# Improving a Minibinder Against an Asp23/Gls24 Family Protein, One Variant at a Time

The target is an Asp23/Gls24 family envelope stress response protein from a Tissierellia bacterium; the sequence shown may be one domain of it.

Target sequence: MSIELNNKYGSIVISPEIIAEVAMKATTQCYGVIGLTAKPAKSFAGLLKPIKGVGVIDSPDGITLDLYVIIQYGVNMVAVAENIMDSVRFQIEHQLSLPVRDVNVHIEQVRVSQ

Starting binder sequence: SEEEKEKLKLEVEAEGPSDVSDSPKDRIYFTFVGEAEDEEELEELEAAAEQMREAMEEAKEKAERRRRRQ

Backbone model:
């Protein structure tokens, strides 16, 4: 699957792997995030396995991102999820110039120690 | 041991925290499955599950307050 950007000079195809990498990096830089998991307990989109813990779905209104994360015990999970959503949306829109429809956060694990 | 292989699964869909008027909504999903190999791990797993339950209630309350303003 490839995401296409069009302008007056032609079109640019952006691979879902690049999208996933930008999203993964933005996610892992958020406080309280231990990492992402590529093997979620439940497949949300019903189709695709995540790339580096990131599900990428293209739609007419923009891309949908599903982030499968591992959160540190003791942090405010809702606040962490909100920060992830804001950071990932910002990075995709500003680094890749892609419209983002949804950024969904799947809290898959809570790491209690080390 | 069988008592050490407990599984805890929690699935809740909640709306995300973003301010939206006519745009799609970001969502937070809580899906937690864990296994414990001994009593210490089971206590840790139960603590994590309780924290997750608290987070789910907070997310639901936030979503409800946002809808009431609409």
């Amino acid at each position: 699957m490839s995401i296409e950007l069009n302008n007056k000079y032609g079109s640019i195809v952006i691979s879902p792997e690049i999208i996933a990498e930008v999203a993964m990096k933005a996610t892992t830089q958020c406080y309280g995030v231990i990492g992402l998991t590529a093997k979620p307990a439940k497949s949300f989109a019903g189709l695709l396995k995540p790339i580096k813990g990131v599900g990428v779905i293209d739609s007419p209104d923009g891309i949908t991102l599903d982030l499968y994360v591992i959160i540190q015990y003791g942090v405010n999970m809702v606040a962490v999820a909100e920060n992830i959503m804001d950071s990932v949306r910002f990075q995709i829109e500003h680094q890749l110039s892609l419209p983002v429809r949804d950024v969904n956060v799947h809290i898959e694990q809570v790491r209690v120690s080390q | 041991s069988e008592e050490e292989k407990e599984k805890l699964k929690l699935e809740v869909e909640a709306e995300g925290p973003s301010d939206v008027s006519d745009s799609p909504k970001d969502r937070i999903y809580f899906t937690f499955v864990g296994e414990a190999e001994d009593e210490e791990e089971l206590e840790e797993l139960e603590a994590a599950a309780e924290q997750m339950r608290e987070a789910m209630e907070e997310a639901k309350e936030k979503a409800e307050r946002r809808r009431r303003r609409q």

Every structure and every change in binding described here is a computational model's prediction, not a laboratory observation.

## The helix across Tyr73, Met77 and Val110

The starting design is the first reference. The first variant carries three mutations in the binder's long helix: histidine in place of Ala48, proline in place of Ala55 and glutamine in place of Glu58. The predicted affinity of this triple mutant trails that of the reference. In the reference, Ala48 rests against the target's Val110, Ala55 against its Met77 and Glu58 against its Val78. The model gives no reliable placement for the replacements, so their contacts can't be read. Proline commonly disrupts helices, which may contribute, but the three effects are not separated. The reference stays.

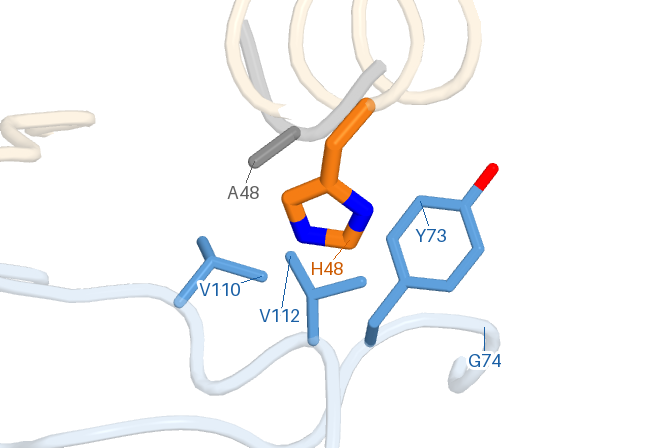
Histidine (orange) in place of the binder's Ala48 (gray), laid onto the earlier pose, near the target's Tyr73, Gly74, Val110 and Val112 (blue). Throughout, dashed lines are the polar contacts of just the one model drawn; the discussion ignores those that don't recur across predictions.

The next variant combines isoleucine in place of Pro24, on a binder strand, with glutamate in place of Gln51, on the helix. If both are made, binding is predicted to be comparable. Pro24 sits against the target's Arg101, and Ile24 holds no lasting contact. Gln51 lies on Tyr73 and Met77, and its side chain hydrogen-bonds to the backbone of Gly74 and Val75; Glu51 only grazes Tyr73. Helix contacts from Glu44, Ala47 and Ala48 also disappear. Elsewhere, the binder's Glu13 gains a salt bridge with the target's Lys42, which may offset some of the loss. The reference is unchanged.

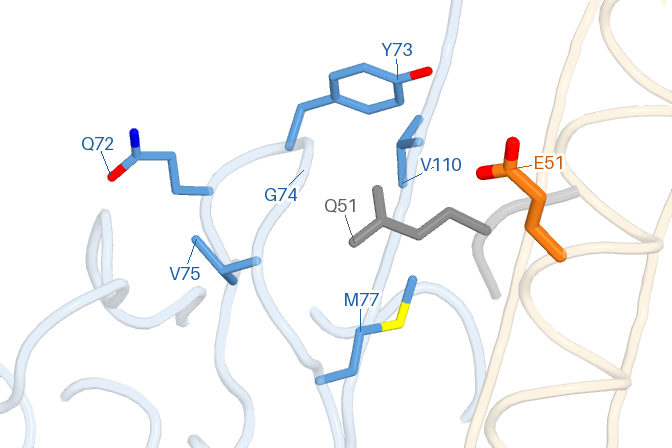
Glutamate in place of the binder's Gln51, near the target's Gln72, Tyr73, Gly74, Val75, Met77 and Val110.

## The strand beside Ile107

Now two phenylalanines on the binder's edge-pairing strand change: glutamine in place of Phe30 and alanine in place of Phe32. With both made, this binder's predicted affinity slips. Phe30 rests on the target's Ile107, while Phe32 has only a light touch on Val110. No trustworthy pose emerges for the pair. Swapping an aromatic ring for a polar side chain beside Ile107 is a plausible cost, though the alanine may share the blame. The reference holds.

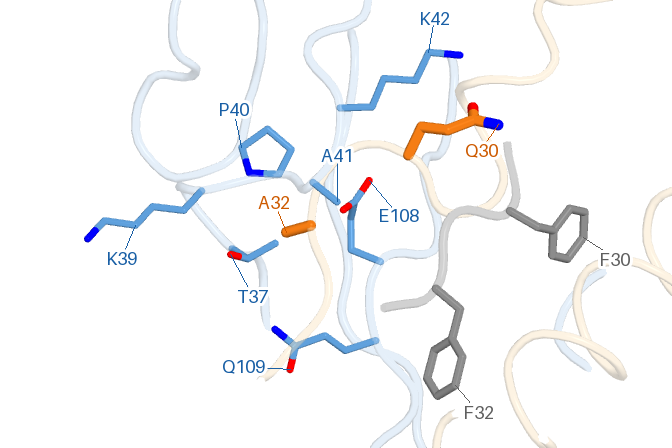
Glutamine in place of Phe30 and alanine in place of Phe32 in the binder, laid onto the earlier pose, near the target's Ala41, Lys42, Glu108 and Gln109.

Position 30 is then tested alone, with arginine in place of Phe30. A binder edited this way is expected to bind the target less strongly. The old ring's partner is again Ile107, and the model doesn't place the arginine with confidence. Because this is a single mutation, the loss belongs to position 30: a charged side chain probably suits a nonpolar neighbor such as Ile107 poorly. The reference remains as it was.

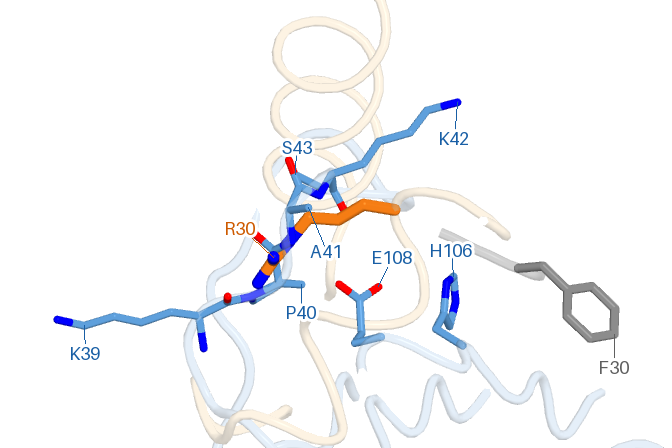
Arginine in place of the binder's Phe30, laid onto the earlier pose, near the target's Ala41, Lys42, His106 and Glu108.

Two residues earlier on the same strand, valine takes the place of Ile28. The predicted affinity equals that of the reference. Ile28 touches the target's Ala81, Met85 and Ile107; Val28 keeps the first two and loses Ile107. Valine is smaller but still nonpolar, which may be why the change is tolerated. The binder's Lys25 also shifts, lying against Asp102 but coming near the like-charged Arg101. With no gain, the reference is kept.

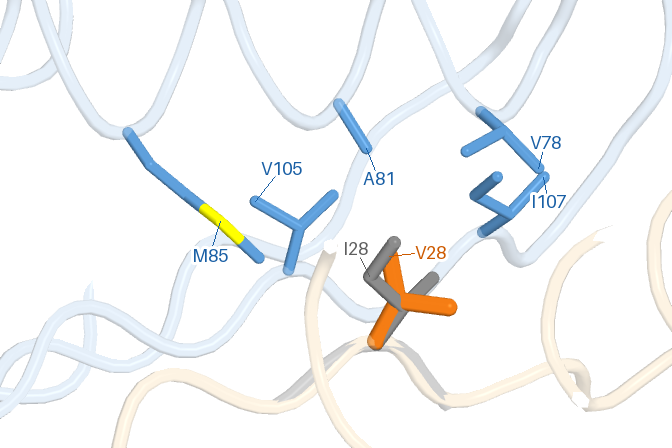
Valine in place of the binder's Ile28, near the target's Val78, Ala81, Met85, Val105 and Ile107.

## Helix position 58 and the strand from 26 to 33

Glutamine in place of Glu58, part of the opening triple mutant, is now made alone. Binding is likely to be comparable, by the model's estimate. Gln58 keeps Glu58's contact with the target's Val78 and adds a hydrogen bond to Asn76, while the binder's Tyr29 loses its contact with Phe44. The gain and the loss may roughly cancel. This also suggests that the triple mutant's deficit comes mainly from positions 48 and 55, or from the combination. The reference does not change.

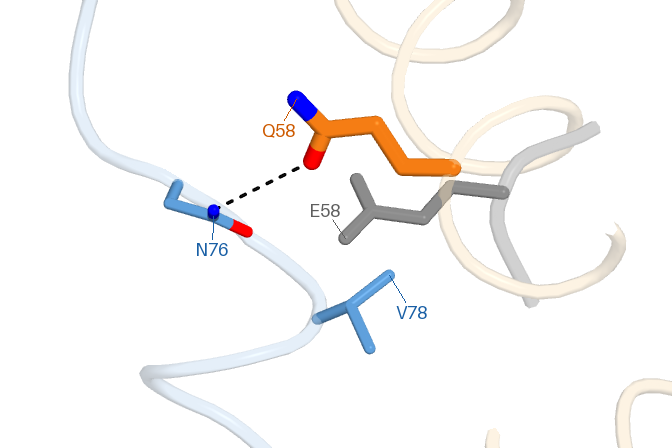
Glutamine in place of the binder's Glu58, near the target's Asn76 and Val78.

The next pair is lysine in place of Asp26 and phenylalanine in place of Ile28. Where both are made, predicted affinity slips. Asp26 forms a salt bridge with the target's Arg89, contacts Met85 and Val103, and hydrogen-bonds through its side chain to the backbone of Val103, despite sitting near the like-charged Asp102. Neither new side chain has a dependable pose. Lysine cannot keep the salt bridge with Arg89, a likely part of the loss, but phenylalanine's share is unknown. The reference stands.

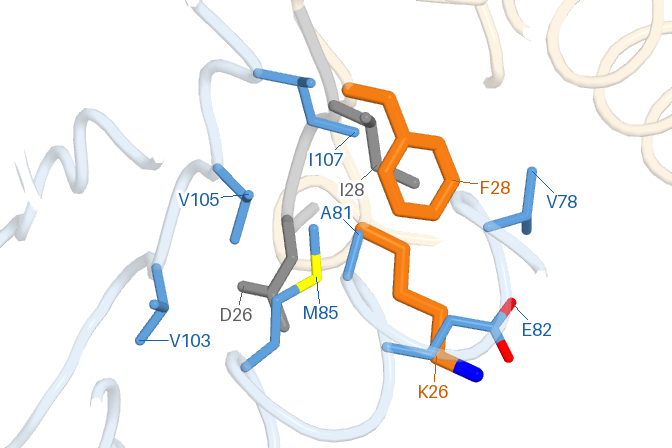
Lysine in place of Asp26 and phenylalanine in place of Ile28 in the binder, near the target's Ala81, Met85, Val103 and Ile107.

Another pair joins strand and helix: lysine in place of Ile28 and threonine in place of Ala55. Edited this way, the binder is predicted to bind less strongly. Ile28 gives up its place among Ala81, Met85 and Ile107, and Ala55 its place on Met77, with no clear new contacts modelled. A charged lysine is a poor match for that largely nonpolar group, though the threonine may also contribute. The reference is retained.

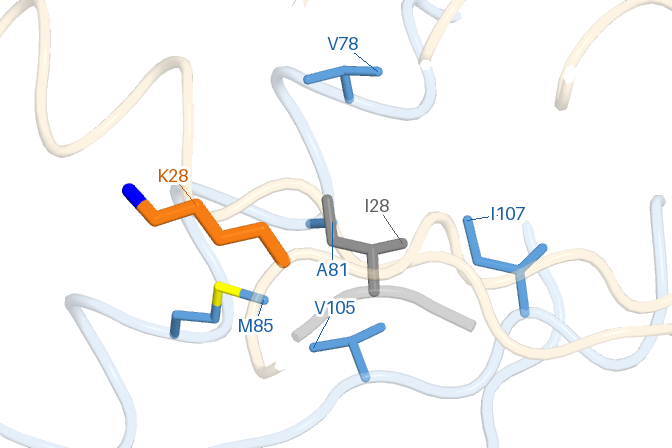
Lysine in place of the binder's Ile28, laid onto the earlier pose, near the target's Val78, Ala81, Met85, Val105 and Ile107.

Three strand mutations come next: isoleucine in place of Tyr29, asparagine in place of Thr31 and leucine in place of Phe32. The predicted affinity they confer together exceeds that of the reference. Ile29 drops Tyr29's contacts with the target's Phe44 and Asn104 but keeps His106 and the backbone pairing with Val105 and Ile107. Asn31 keeps its backbone bond to Ile107 and adds a hydrogen bond to Glu108. Leu32 makes only light contacts from Ile107 to Val110, and the unchanged Val33 now meets Ala41. The added bond to Glu108 may help, but no mutation can be credited alone. This triple mutant becomes the reference.

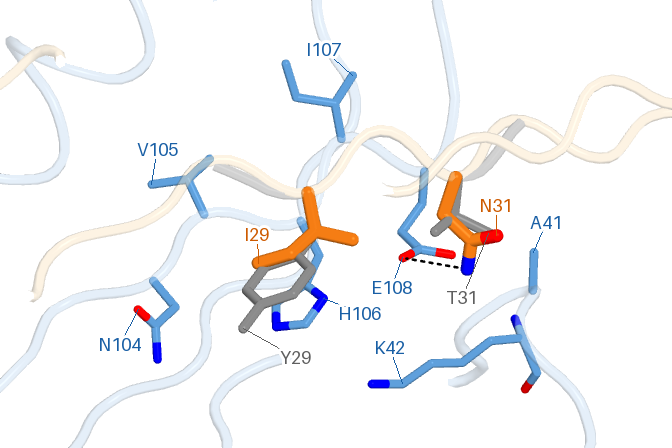
Isoleucine in place of Tyr29 and asparagine in place of Thr31 in the binder, near the target's Ala41, His106, Ile107 and Glu108.

On this new reference, methionine replaces Phe30 and leucine replaces Glu58. Binding is likely to be poorer, the model indicates. Phe30 had lain on Ile107, and Glu58 on Val78 with a hydrogen bond to Asn76. The replacements have no settled pose. Leucine cannot make the side-chain hydrogen bond to Asn76, one possible cost; methionine's part is not isolated. The reference stays in place.

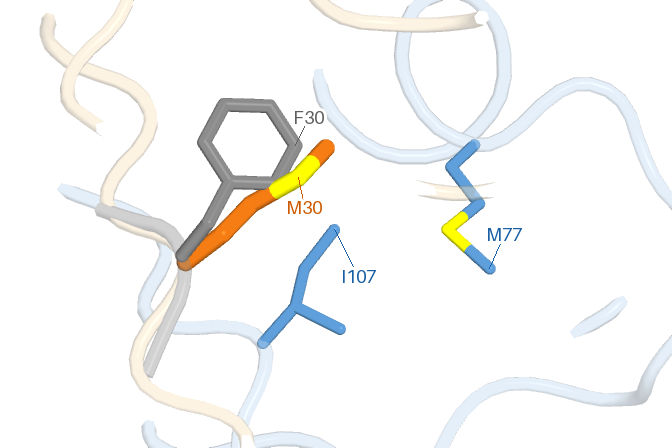
Methionine in place of the binder's Phe30, near the target's Met77 and Ile107.

Leucine now replaces both Val33 on the strand and Ala55 on the helix. With the two together, predicted affinity drops sharply. Val33 sits by the target's Ala41 and Ala55 by Met77, and neither leucine is placed reliably. Both replacements are larger than the originals, so crowding is a reasonable suspicion, not an established cause. The reference is not replaced.

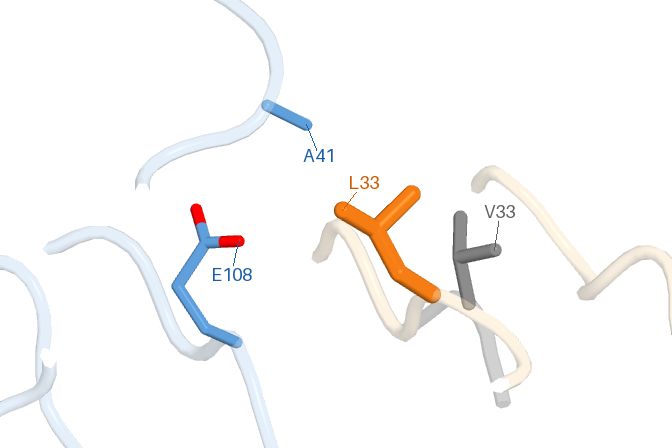
Leucine in place of the binder's Val33, near the target's Ala41 and Glu108.

Tyrosine in place of Ile28 is paired with leucine in place of Ala48. This binder is expected to bind the target far less strongly. In the reference, Ile28 touches Val78, Ala81, Met85 and Ile107, while Ala48 rests on Val110. The model offers no firm replacement contacts. Both new side chains are bulkier, which may strain a close fit, but the pair doesn't show which matters more. The reference carries on.

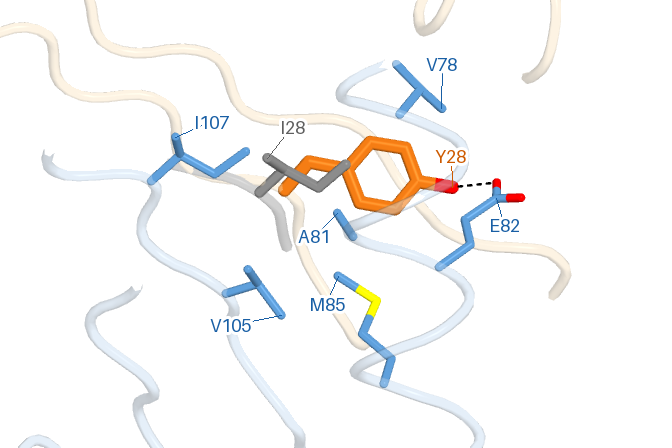
Tyrosine in place of the binder's Ile28, near the target's Val78, Ala81, Met85 and Ile107.

## The neighboring strand near Glu82 and Met85

On a second binder strand, valine takes the place of Gly16. The predicted affinity exceeds that of the reference. Gly16 has no lasting contact with the target; Val16 lies against Glu82 and Met85. The added nonpolar side chain probably gains from meeting Met85. This variant becomes the reference.

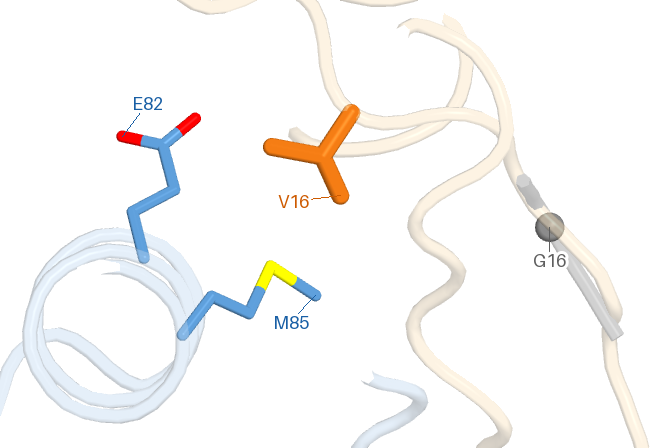
Valine in place of the binder's Gly16, with the old binder laid onto the new pose, near the target's Glu82 and Met85.

## Back to the helix, and the strand end near Arg89

Two helix alanines change together: valine in place of Ala48 and arginine in place of Ala55. Binding is predicted to be much poorer. The contacts at stake are Ala48 with Val110 and Ala55 with Met77, and the new side chains lack a credible placement. Both are larger than alanine, so tight packing may again be the obstacle. The reference is kept.

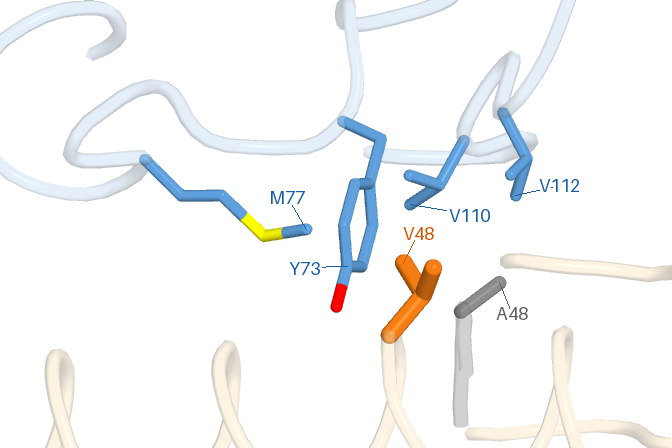
Valine in place of the binder's Ala48, laid onto the earlier pose, near the target's Tyr73, Met77, Val110 and Val112.

Arginine in place of Pro24 then joins alanine in place of Gln51. With both made, this binder's predicted affinity climbs. Pro24 has no steady partner in the current reference; Arg24 forms a salt bridge with the target's Asp86 and lies along Arg89, despite their like charges. Ala51 keeps Tyr73 but gives up Met77 and the hydrogen bonds to the backbone of Gly74 and Val75. The new salt bridge may outweigh those losses, though the mutations are not separated. This pair becomes the reference.

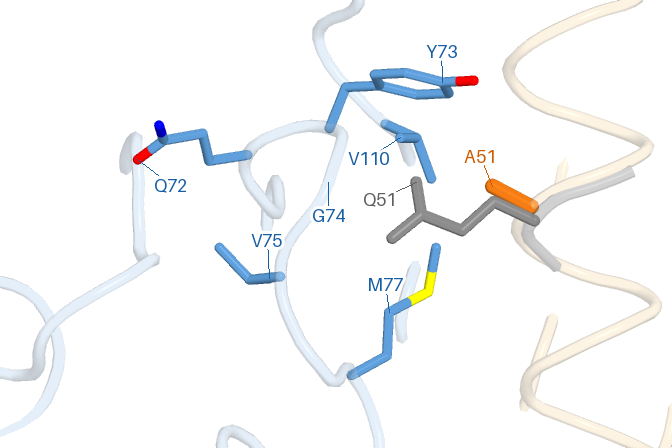
Alanine in place of the binder's Gln51, near the target's Tyr73, Gly74, Val75, Met77 and Val110.

Valine in place of Ile28 returns, now with methionine in place of Lys62 on the helix. The binder so edited is predicted to bind far less strongly. Val28 keeps Ala81 and Ile107 but loses Val78 and Met85. Lys62 had a salt bridge with Glu82, whereas Met62 merely brushes Glu82 and Val78. The binder's Arg66 picks up a salt bridge with Glu82, but contacts from Asn31, Ala47 and Glu58 vanish. Since the valine alone was neutral in an earlier background, losing the charge at position 62 is a suspect, not a proven cause. The reference persists.

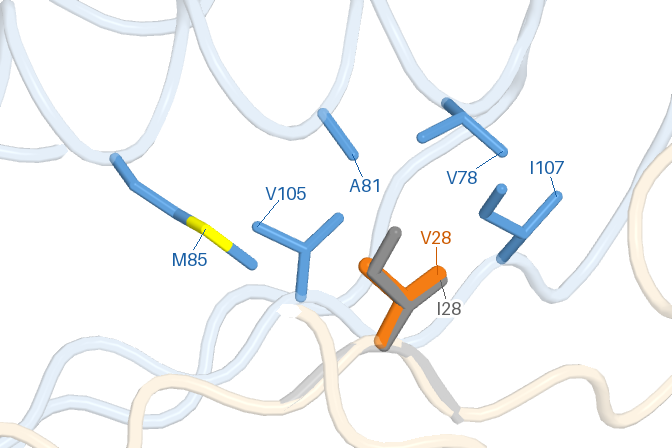
Valine in place of the binder's Ile28, near the target's Val78, Ala81, Met85, Val105 and Ile107.

## The loop and the second strand

Glycine in place of Leu8, in a loop, accompanies phenylalanine in place of Ser18, on the second strand. The predicted affinity of this pair exceeds that of the reference. Position 8 has no steady target contact before or after. Ser18 has none either, but Phe18 reaches Val78, Glu82 and Met85. Arg66 gains a salt bridge with Glu82, while Arg24 loses Asp86 and Ile28 loses Val78. The large nonpolar ring probably helps beside Val78 and Met85, though glycine's effect is not isolated. This variant becomes the reference.

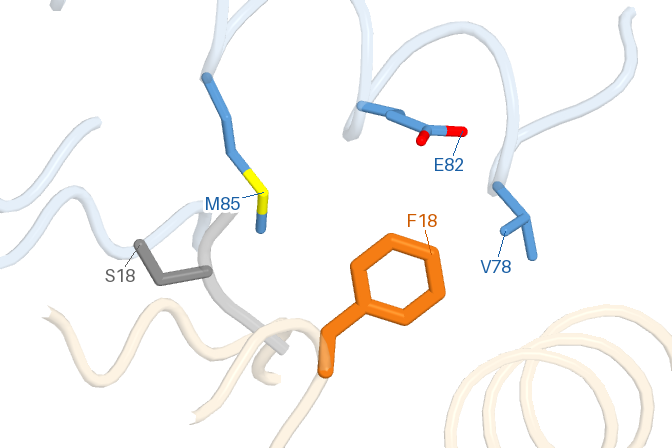
Phenylalanine in place of the binder's Ser18, with the old binder laid onto the new pose, near the target's Val78, Glu82 and Met85.

## The overall best design

That last reference is the best design overall, and its predicted affinity is far above the starting design's.

Final binder sequence: SEEEKEKGKLEVEAEVPFDVSDSRKDRIIFNLVGEAEDEEELEELEAAAEAMREAMEEAKEKAERRRRRQ

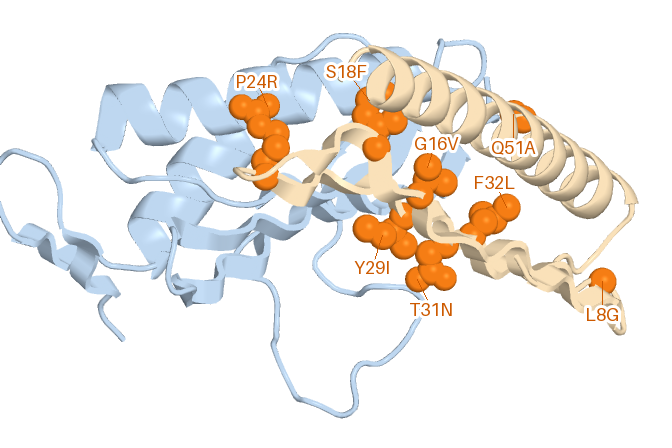
The whole final complex, with the target in pale blue, the binder in pale orange and the side chains that differ from the start as orange spheres.

## What this target wants from a binder

The predictions favor a strand that pairs with the target's Asn104 to Ile107 and carries nonpolar side chains at binder positions 28 and 30. Position 28 accepts isoleucine or, in one background, valine; lysine, phenylalanine and tyrosine all appear in weaker pairs. Position 30 favors phenylalanine: arginine alone is worse, and glutamine and methionine fare worse in combinations.

They also favor keeping Asp26 opposite Arg89 and a positive charge at position 62 opposite Glu82, though each was changed only alongside position 28. Nonpolar side chains at positions 16 and 18 are favored against Met85, the first on its own evidence and the second within a pair.

On the helix, the predictions favor small alanines at 48 and 55. Every larger replacement tried there belongs to a weaker combination, so bulk is best avoided, with the caution that neither site was tested alone. Position 58 tolerates glutamate or glutamine, and alanine at 51 is acceptable alongside Arg24. Asparagine at 31, which reaches Glu108, is worth keeping, though its own contribution remains unproven.